# Substitutions in a minibinder against anaerobic ribonucleoside-triphosphate reductase-activating protein

Target, anaerobic ribonucleoside-triphosphate reductase-activating protein: MTWNTPKPGEWKSEELSQGRIIDYKAFNFVDGEGVRNSLYVAGCMFHCEGCYNVATWSFNAGIPYTAELEKQIMEDLAQPYVQGLTLLGGEPFLNTGILLPLVKRIRKELPEKDIWSWTGYTWEEMMLETPDKLELLSLIDILVDGRYDRTKRNLMLQFRGSSNQRIIDVQKSLESGQVVIWDRLNDGQESYEQVKRE

Starting binder: SKIKRDAIFFADKFIEQAFEGKDEGDMLRAQDEASALIEKVDTAEESAEAVAAVLKKYGISTADYDMRNLLRGLRAFYQ

Co-folded model of the target and the binder:
Amino acid sequence: MTWNTPKPGEWKSEELSQGRIIDYKAFNFVDGEGVRNSLYVAGCMFHCEGCYNVATWSFNAGIPYTAELEKQIMEDLAQPYVQGLTLLGGEPFLNTGILLPLVKRIRKELPEKDIWSWTGYTWEEMMLETPDKLELLSLIDILVDGRYDRTKRNLMLQFRGSSNQRIIDVQKSLESGQVVIWDRLNDGQESYEQVKRE
Amino acid sequence: SKIKRDAIFFADKFIEQAFEGKDEGDMLRAQDEASALIEKVDTAEESAEAVAAVLKKYGISTADYDMRNLLRGLRAFYQ
């Protein structure tokens, strides 16, 4: 068994989440486009074989998410050199109790900042999920979907470990009713030398 | 200057991430070396190259995308 597979709605964030954070990085250069703030939530049910983050599986790991931490996140995100916030960890969509209020606050107070999230769900699975997960999804710009599949491992892929995972433009996908892949994928086409000339 | 102070702060964070799981003494030396080079240059591009040169000296490999993100961030200060 390479991972656990839920039935639609089987894993409910309100029953699983303990409101805990594995880590928060105010400056991150590798978890999406641009300089990111990265928030790593605690808890995951997928338990993919070969997962890089086994320590994040427990919903009781890490520290509590607090108002003080949220204040720090908002201050860091407001900085002009930060492009956006990235949601990671265990499984962000099993911590909607933390993330929904935060993301709603960001959309209200810092609407120019983008939001990226990883998930072990596929887009197709997510479309059958609970209202809290769908609401969180609706507020996200980029979704990296899919479970890590060791048999499809490819170290040359940006932002993902296996070729079954996708980098999805959420807003265009919701608008069109079909999956729209992020248009800046295939990163070898935009080299560091080209960015320097911009 | 404020621009160079901000660029050095940013470079320190990038180097800290690049040295995760590696020798802390080398990280601190790399940060000092990059800071000295950044003091002598005037553009985001030159500052990014300074960081790249120092990391190469310490045998630290970074993905091309990491360097793109460093440069994007530095441009916020050198505008």

All structures and outcomes were computed rather than measured, with each effect judged by comparing predicted interfaces.

## R72K + A76V

In binder helix 4, R72 formed a salt bridge with target E190 and touched V195, but lay near the target's positive R184. Binder A76 rested against target Y81. The double substitution was favored by the calculation and became the parent sequence. K72 paired with target E33, while V76 reached both P80 and Y81. Less repulsion or fuller hydrophobic contact could explain the gain, but the variant did not separate them.

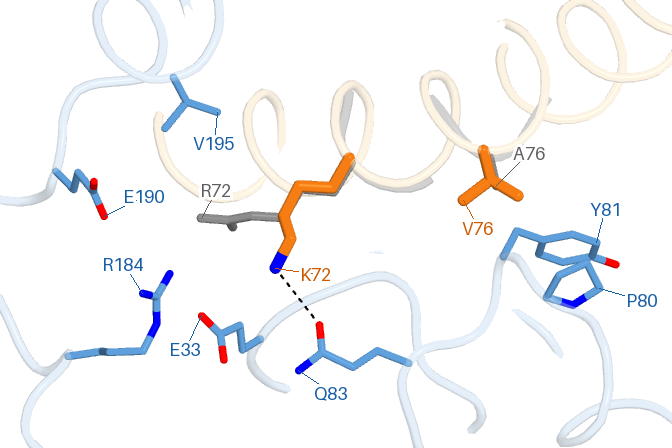
R72K + A76V near target E33, P80, Y81, R184 and E190, with old side chains gray, new ones orange and target residues blue. Here and below, any dashes link polar atoms that lie close in one sampled model; the description keeps to bonds found in a majority of the models.

## L71E

Binder L71, in helix 4, lay against target Y192, V195 and K196. Glutamate left predicted binding about the same, and the parent sequence was kept. E71 made no consistent contact with the target, suggesting that the leucine's contacts were dispensable here.

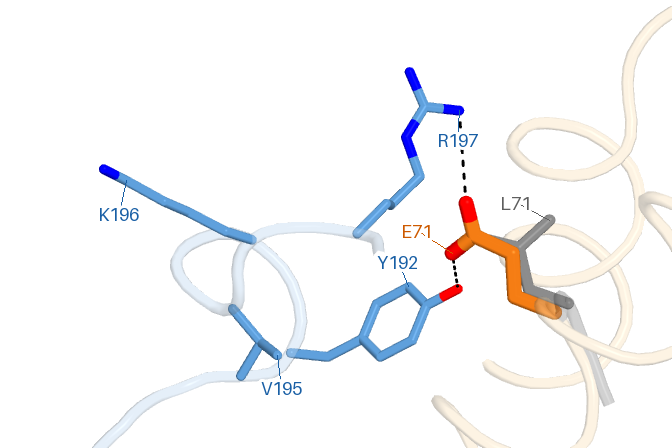
L71E beside target Y192, V195 and K196.

## Q17S + R68D

Binder Q17, in helix 1, hydrogen-bonded to the backbone of target F27 and F29. R68, in helix 4, only grazed target residues including E33 and E190. The pair was strongly disfavored by the calculation and was dropped. The variant could not be placed reliably on the target. Serine may have been too short for the backbone bonds, or aspartate repelled by the nearby glutamates.

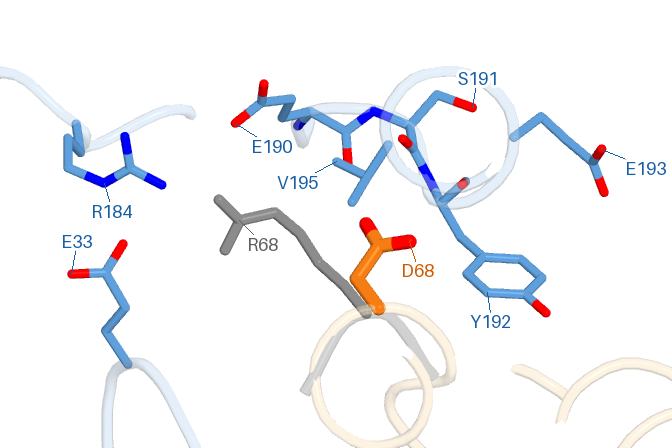
R68D laid onto the parent's pose, near target E33, R184, E190 and Y192.

## K72N

This substitution removed the charge from binder K72, the helix 4 partner of target E33. The calculation showed no clear preference, so lysine stayed. N72 merely brushed target V195, which implied that the salt bridge contributed little.

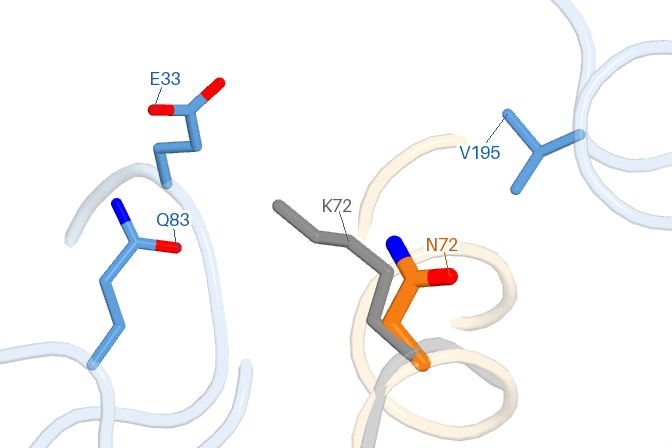
K72N with target E33, Q83 and V195.

## M67F

Binder M67, in helix 4, touched target Y192. The phenylalanine variant was a comparable predicted binder and was not adopted. F67 still met Y192, but binder E49 and D64 lost their hydrogen bonds to that residue, perhaps offsetting any benefit from the ring.

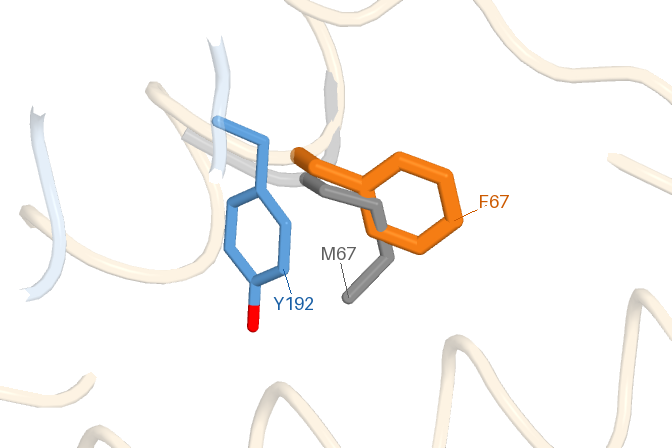
M67F next to target Y192.

## F10E

In helix 1, binder F10 sat against a hydrophobic patch formed by target F29, V35 and Y81. Glutamate was expected to hurt severely and was rejected. No dependable binding arrangement emerged, probably because burying a charge among these side chains strips away its water without supplying a partner.

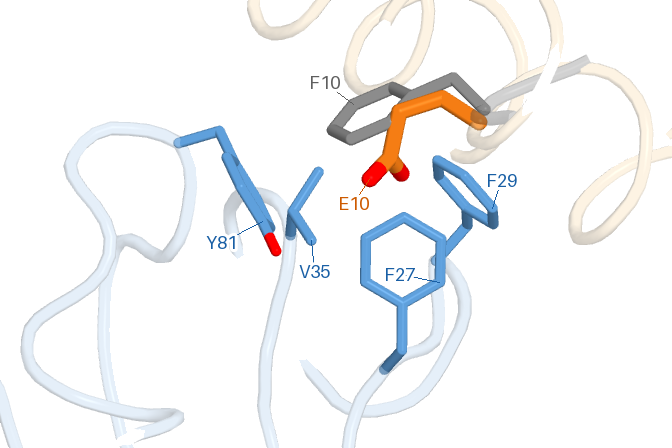
F10E laid onto the parent's pose, with target F27, F29, V35 and Y81.

## F10L

Leucine next replaced the same binder ring facing target F29, V35 and Y81. This variant was a better predicted binder and became the parent sequence. L10 kept those contacts, and binder K13 gained one with target F29, although binder Q17 lost its bond to the F27 backbone. Together with F10E, this suggested that the site needed hydrophobic character, and that a smaller aliphatic group fitted better than a ring.

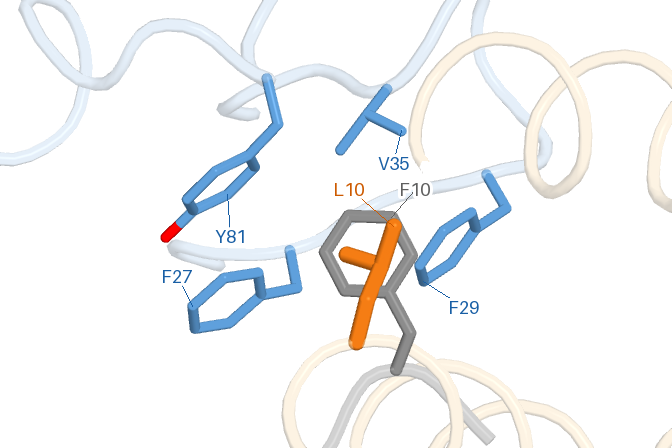
F10L among target F27, F29, V35 and Y81.

## M67I + N69I

In binder helix 4, M67 contacted target Y192, while N69 hydrogen-bonded to the backbone of target F29, G32 and G34. Placing isoleucine at both positions was disfavored by the calculation, and the parent sequence stood. I67 retained Y192, and I69 lay against target F29, E33, G34 and V35 without those bonds. Losing the amide was a plausible cause, though this variant alone could not assign the blame.

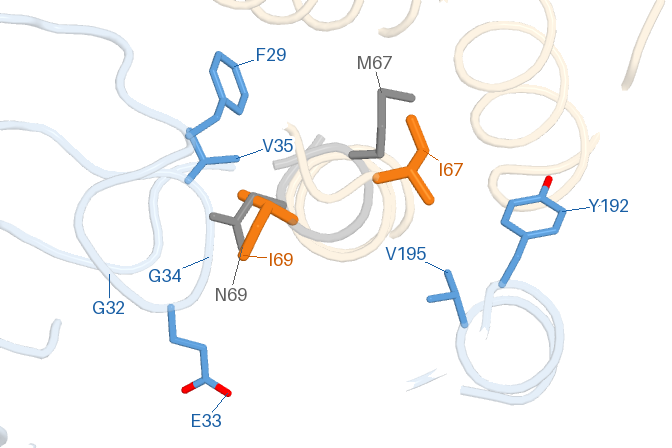
M67I + N69I with target F29, G32, G34, V35 and Y192.

## F9A + A48M

Binder F9, in helix 1, contacted target F27 and Y81, whereas A48, in helix 3, scarcely reached target Y192. The combination gave a poorer predicted binder and was set aside. M48 reached target Y192 and K196, but A9 had no lasting contact. The new helix 3 contacts may not have repaid the loss of the ring, although neither substitution was tested alone.

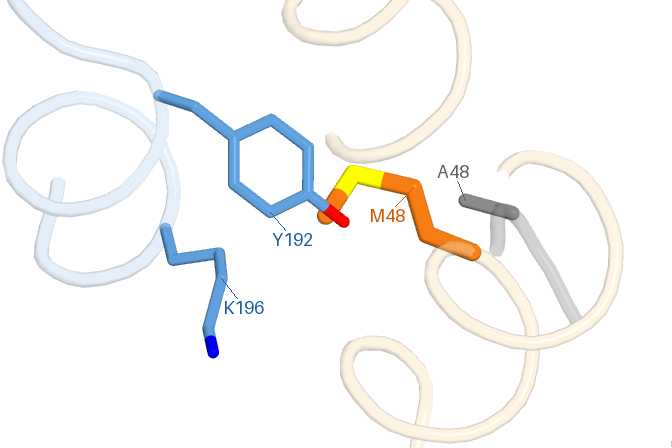
A48M beside target Y192 and K196.

## N69A

Here binder N69 alone was shortened, removing the amide that bonded to the target loop at F29, G32 and G34. The substitution was expected to hurt and was not kept. A69 still touched F29 and G34 but formed no hydrogen bonds. With the earlier isoleucine variant, this suggested that nonpolar contact could not replace the bonds to the loop backbone.

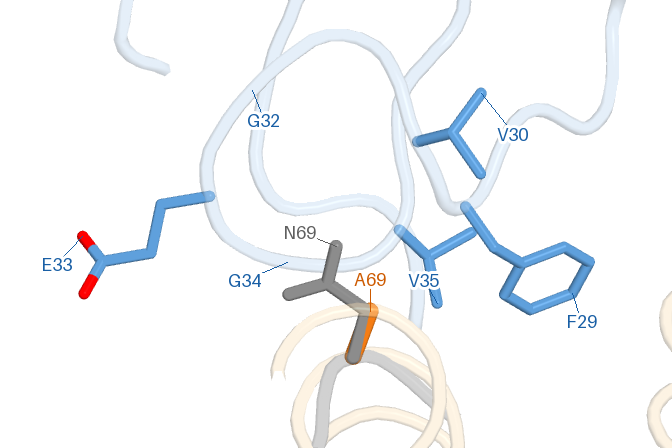
N69A with target F29, G32, E33 and G34.

## L70V + L71H

In binder helix 4, L70 touched target F29, and L71 touched target Y192 and K196. The calculation disfavored this pair, leaving the parent sequence in place. V70 kept F29, and H71 met V195 and K196, while binder R75 lost its bond to the target V195 backbone. The earlier tolerance of L71E pointed tentatively to valine, which suits helices less well than leucine, but histidine could also have contributed.

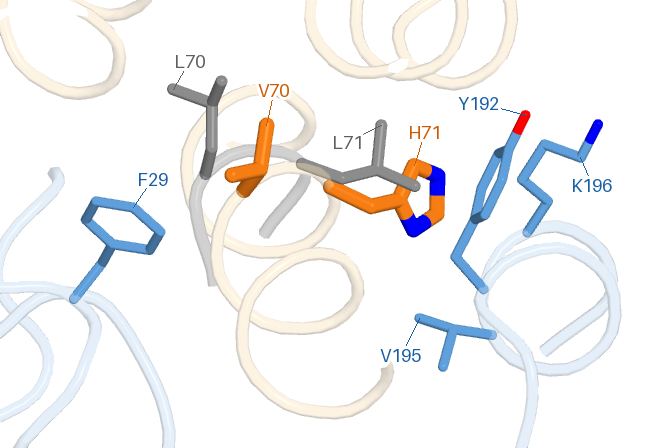
L70V + L71H near target F29, Y192, V195 and K196.

## F77I

Binder F77, in helix 4, leaned on target Y81. Isoleucine produced a far better predicted binder, which became the parent sequence. I77 kept the Y81 contact, while binder D6 newly reached Y81 and binder Q17 settled against target F29. The smaller side chain may have let helix 1 sit more snugly on the target.

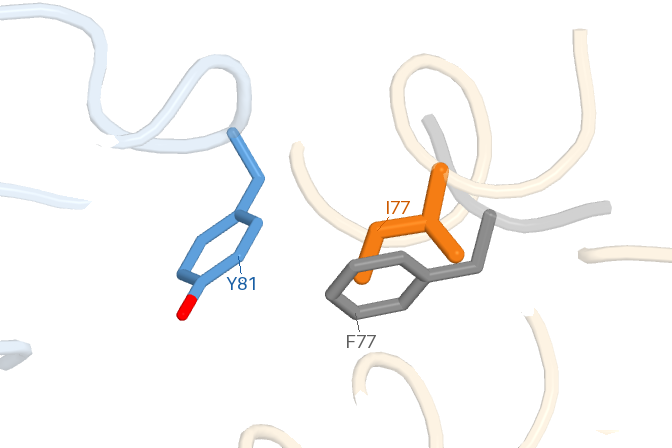
F77I next to target Y81.

## R68F

In this parent sequence, binder R68 formed a salt bridge and a backbone hydrogen bond with target E190, and lay along S191, Y192 and V195. Phenylalanine was expected neither to help nor to hurt, so arginine remained. F68 touched only V195, and binder K72 gained contact with target G34. The contacts did not readily explain why the losses cost so little.

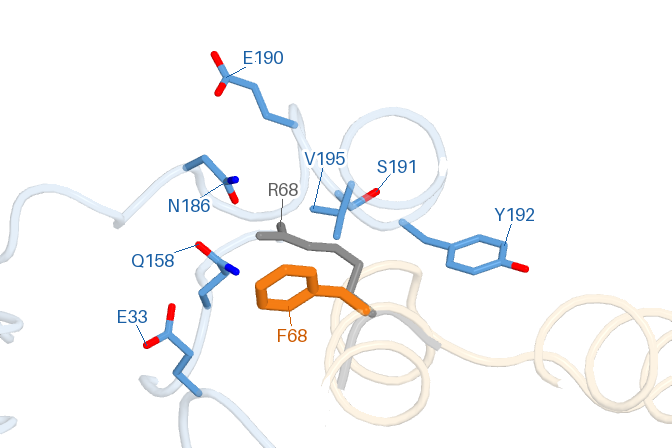
R68F with target E190, S191, Y192 and V195.

## K13M

Binder K13, in helix 1, lay across target F27 and F29. Predicted binding was essentially unchanged with methionine, which was not carried forward. M13 touched the same rings, suggesting that lysine's hydrocarbon stem, rather than its charge, made this contact.

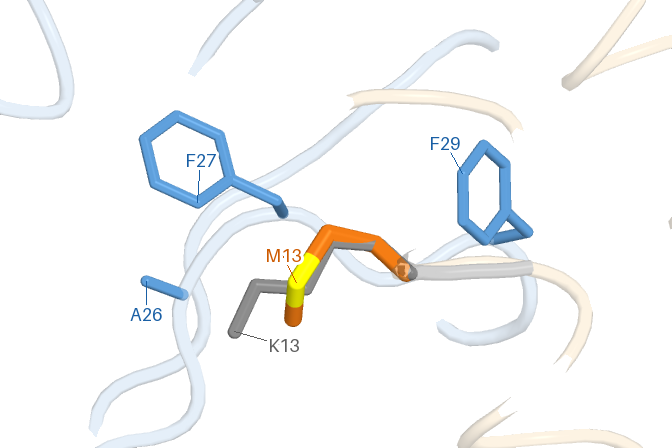
K13M beside target A26, F27 and F29.

## F14Y

This substitution added a hydroxyl to binder F14, a helix 1 neighbor of target F29. The calculation placed the variant about level with the parent sequence, which was retained. Y14 still met F29, so the ring apparently did the same job either way.

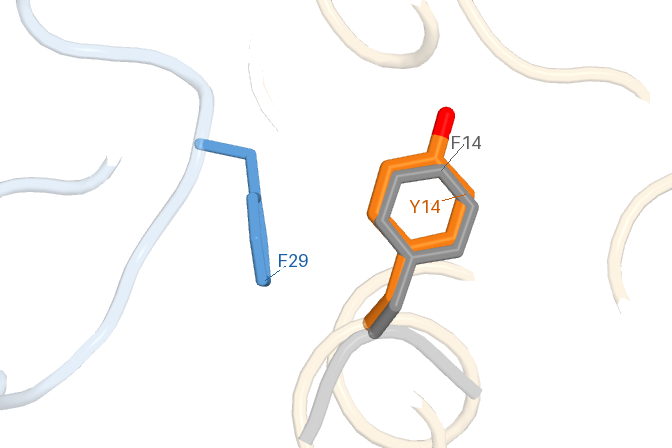
F14Y next to target F29.

## R68I + I77Y

In helix 4, binder R68 bonded to target E190, and binder I77 contacted target Y81. Together these substitutions were expected to hurt greatly, and they were discarded. I68 kept the arginine's neighbors without its polar bonds. Y77 still touched Y81, but binder D6 no longer did. Since R68F had been tolerated and F77I strongly favored, restoring a ring at position 77 was the likelier cause, though it was not isolated.

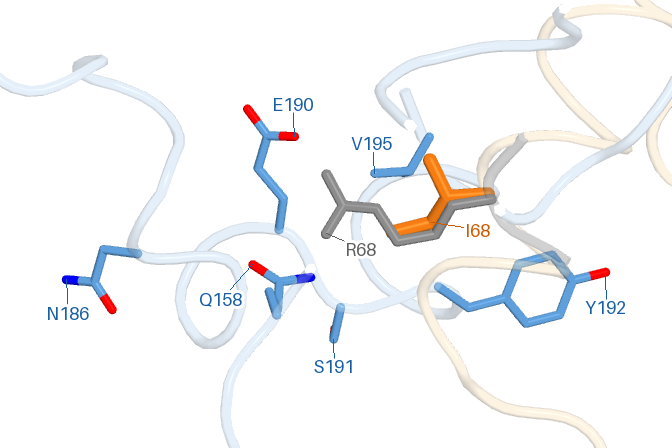
R68I with target E190, S191, Y192 and V195.

## F10L + R72K + A76V + F77I

The best design carried these four substitutions. It was a far better predicted binder than the start, with a confidently modelled interface.

Final binder: SKIKRDAIFLADKFIEQAFEGKDEGDMLRAQDEASALIEKVDTAEESAEAVAAVLKKYGISTADYDMRNLLKGLRVIYQ

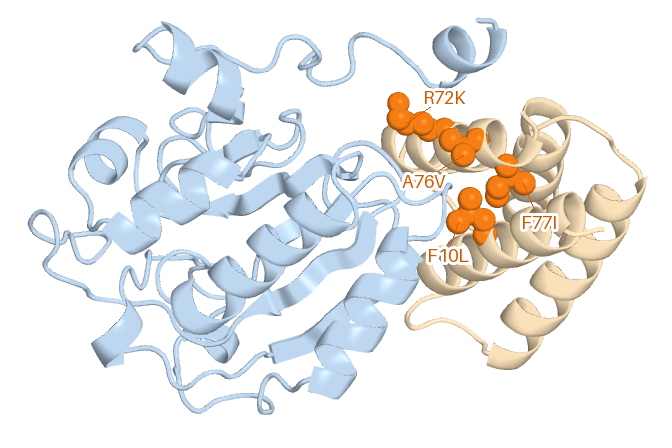
The final complex, target pale blue and binder pale orange, with the side chains changed by F10L + R72K + A76V + F77I as orange spheres.

## What the predictions favored

The predictions favored medium-sized aliphatic side chains around target Y81: leucine at binder position 10, also facing target F29 and V35, and isoleucine at 77. Valine at 76 belonged to a favored pair, and the F9 ring may have been worth keeping, though neither was tested alone. Beside this hydrophobic patch, the calculation preferred asparagine at binder position 69, bonded to the target loop backbone. Binder Q17 may have played a similar role.

Binder positions 13, 14, 67, 68, 71 and 72 each tolerated a single substitution without predicted gain, even where a salt bridge disappeared. The clearest things to avoid were a negative charge at position 10 and loss of the amide at 69, and probably an aromatic ring at 77.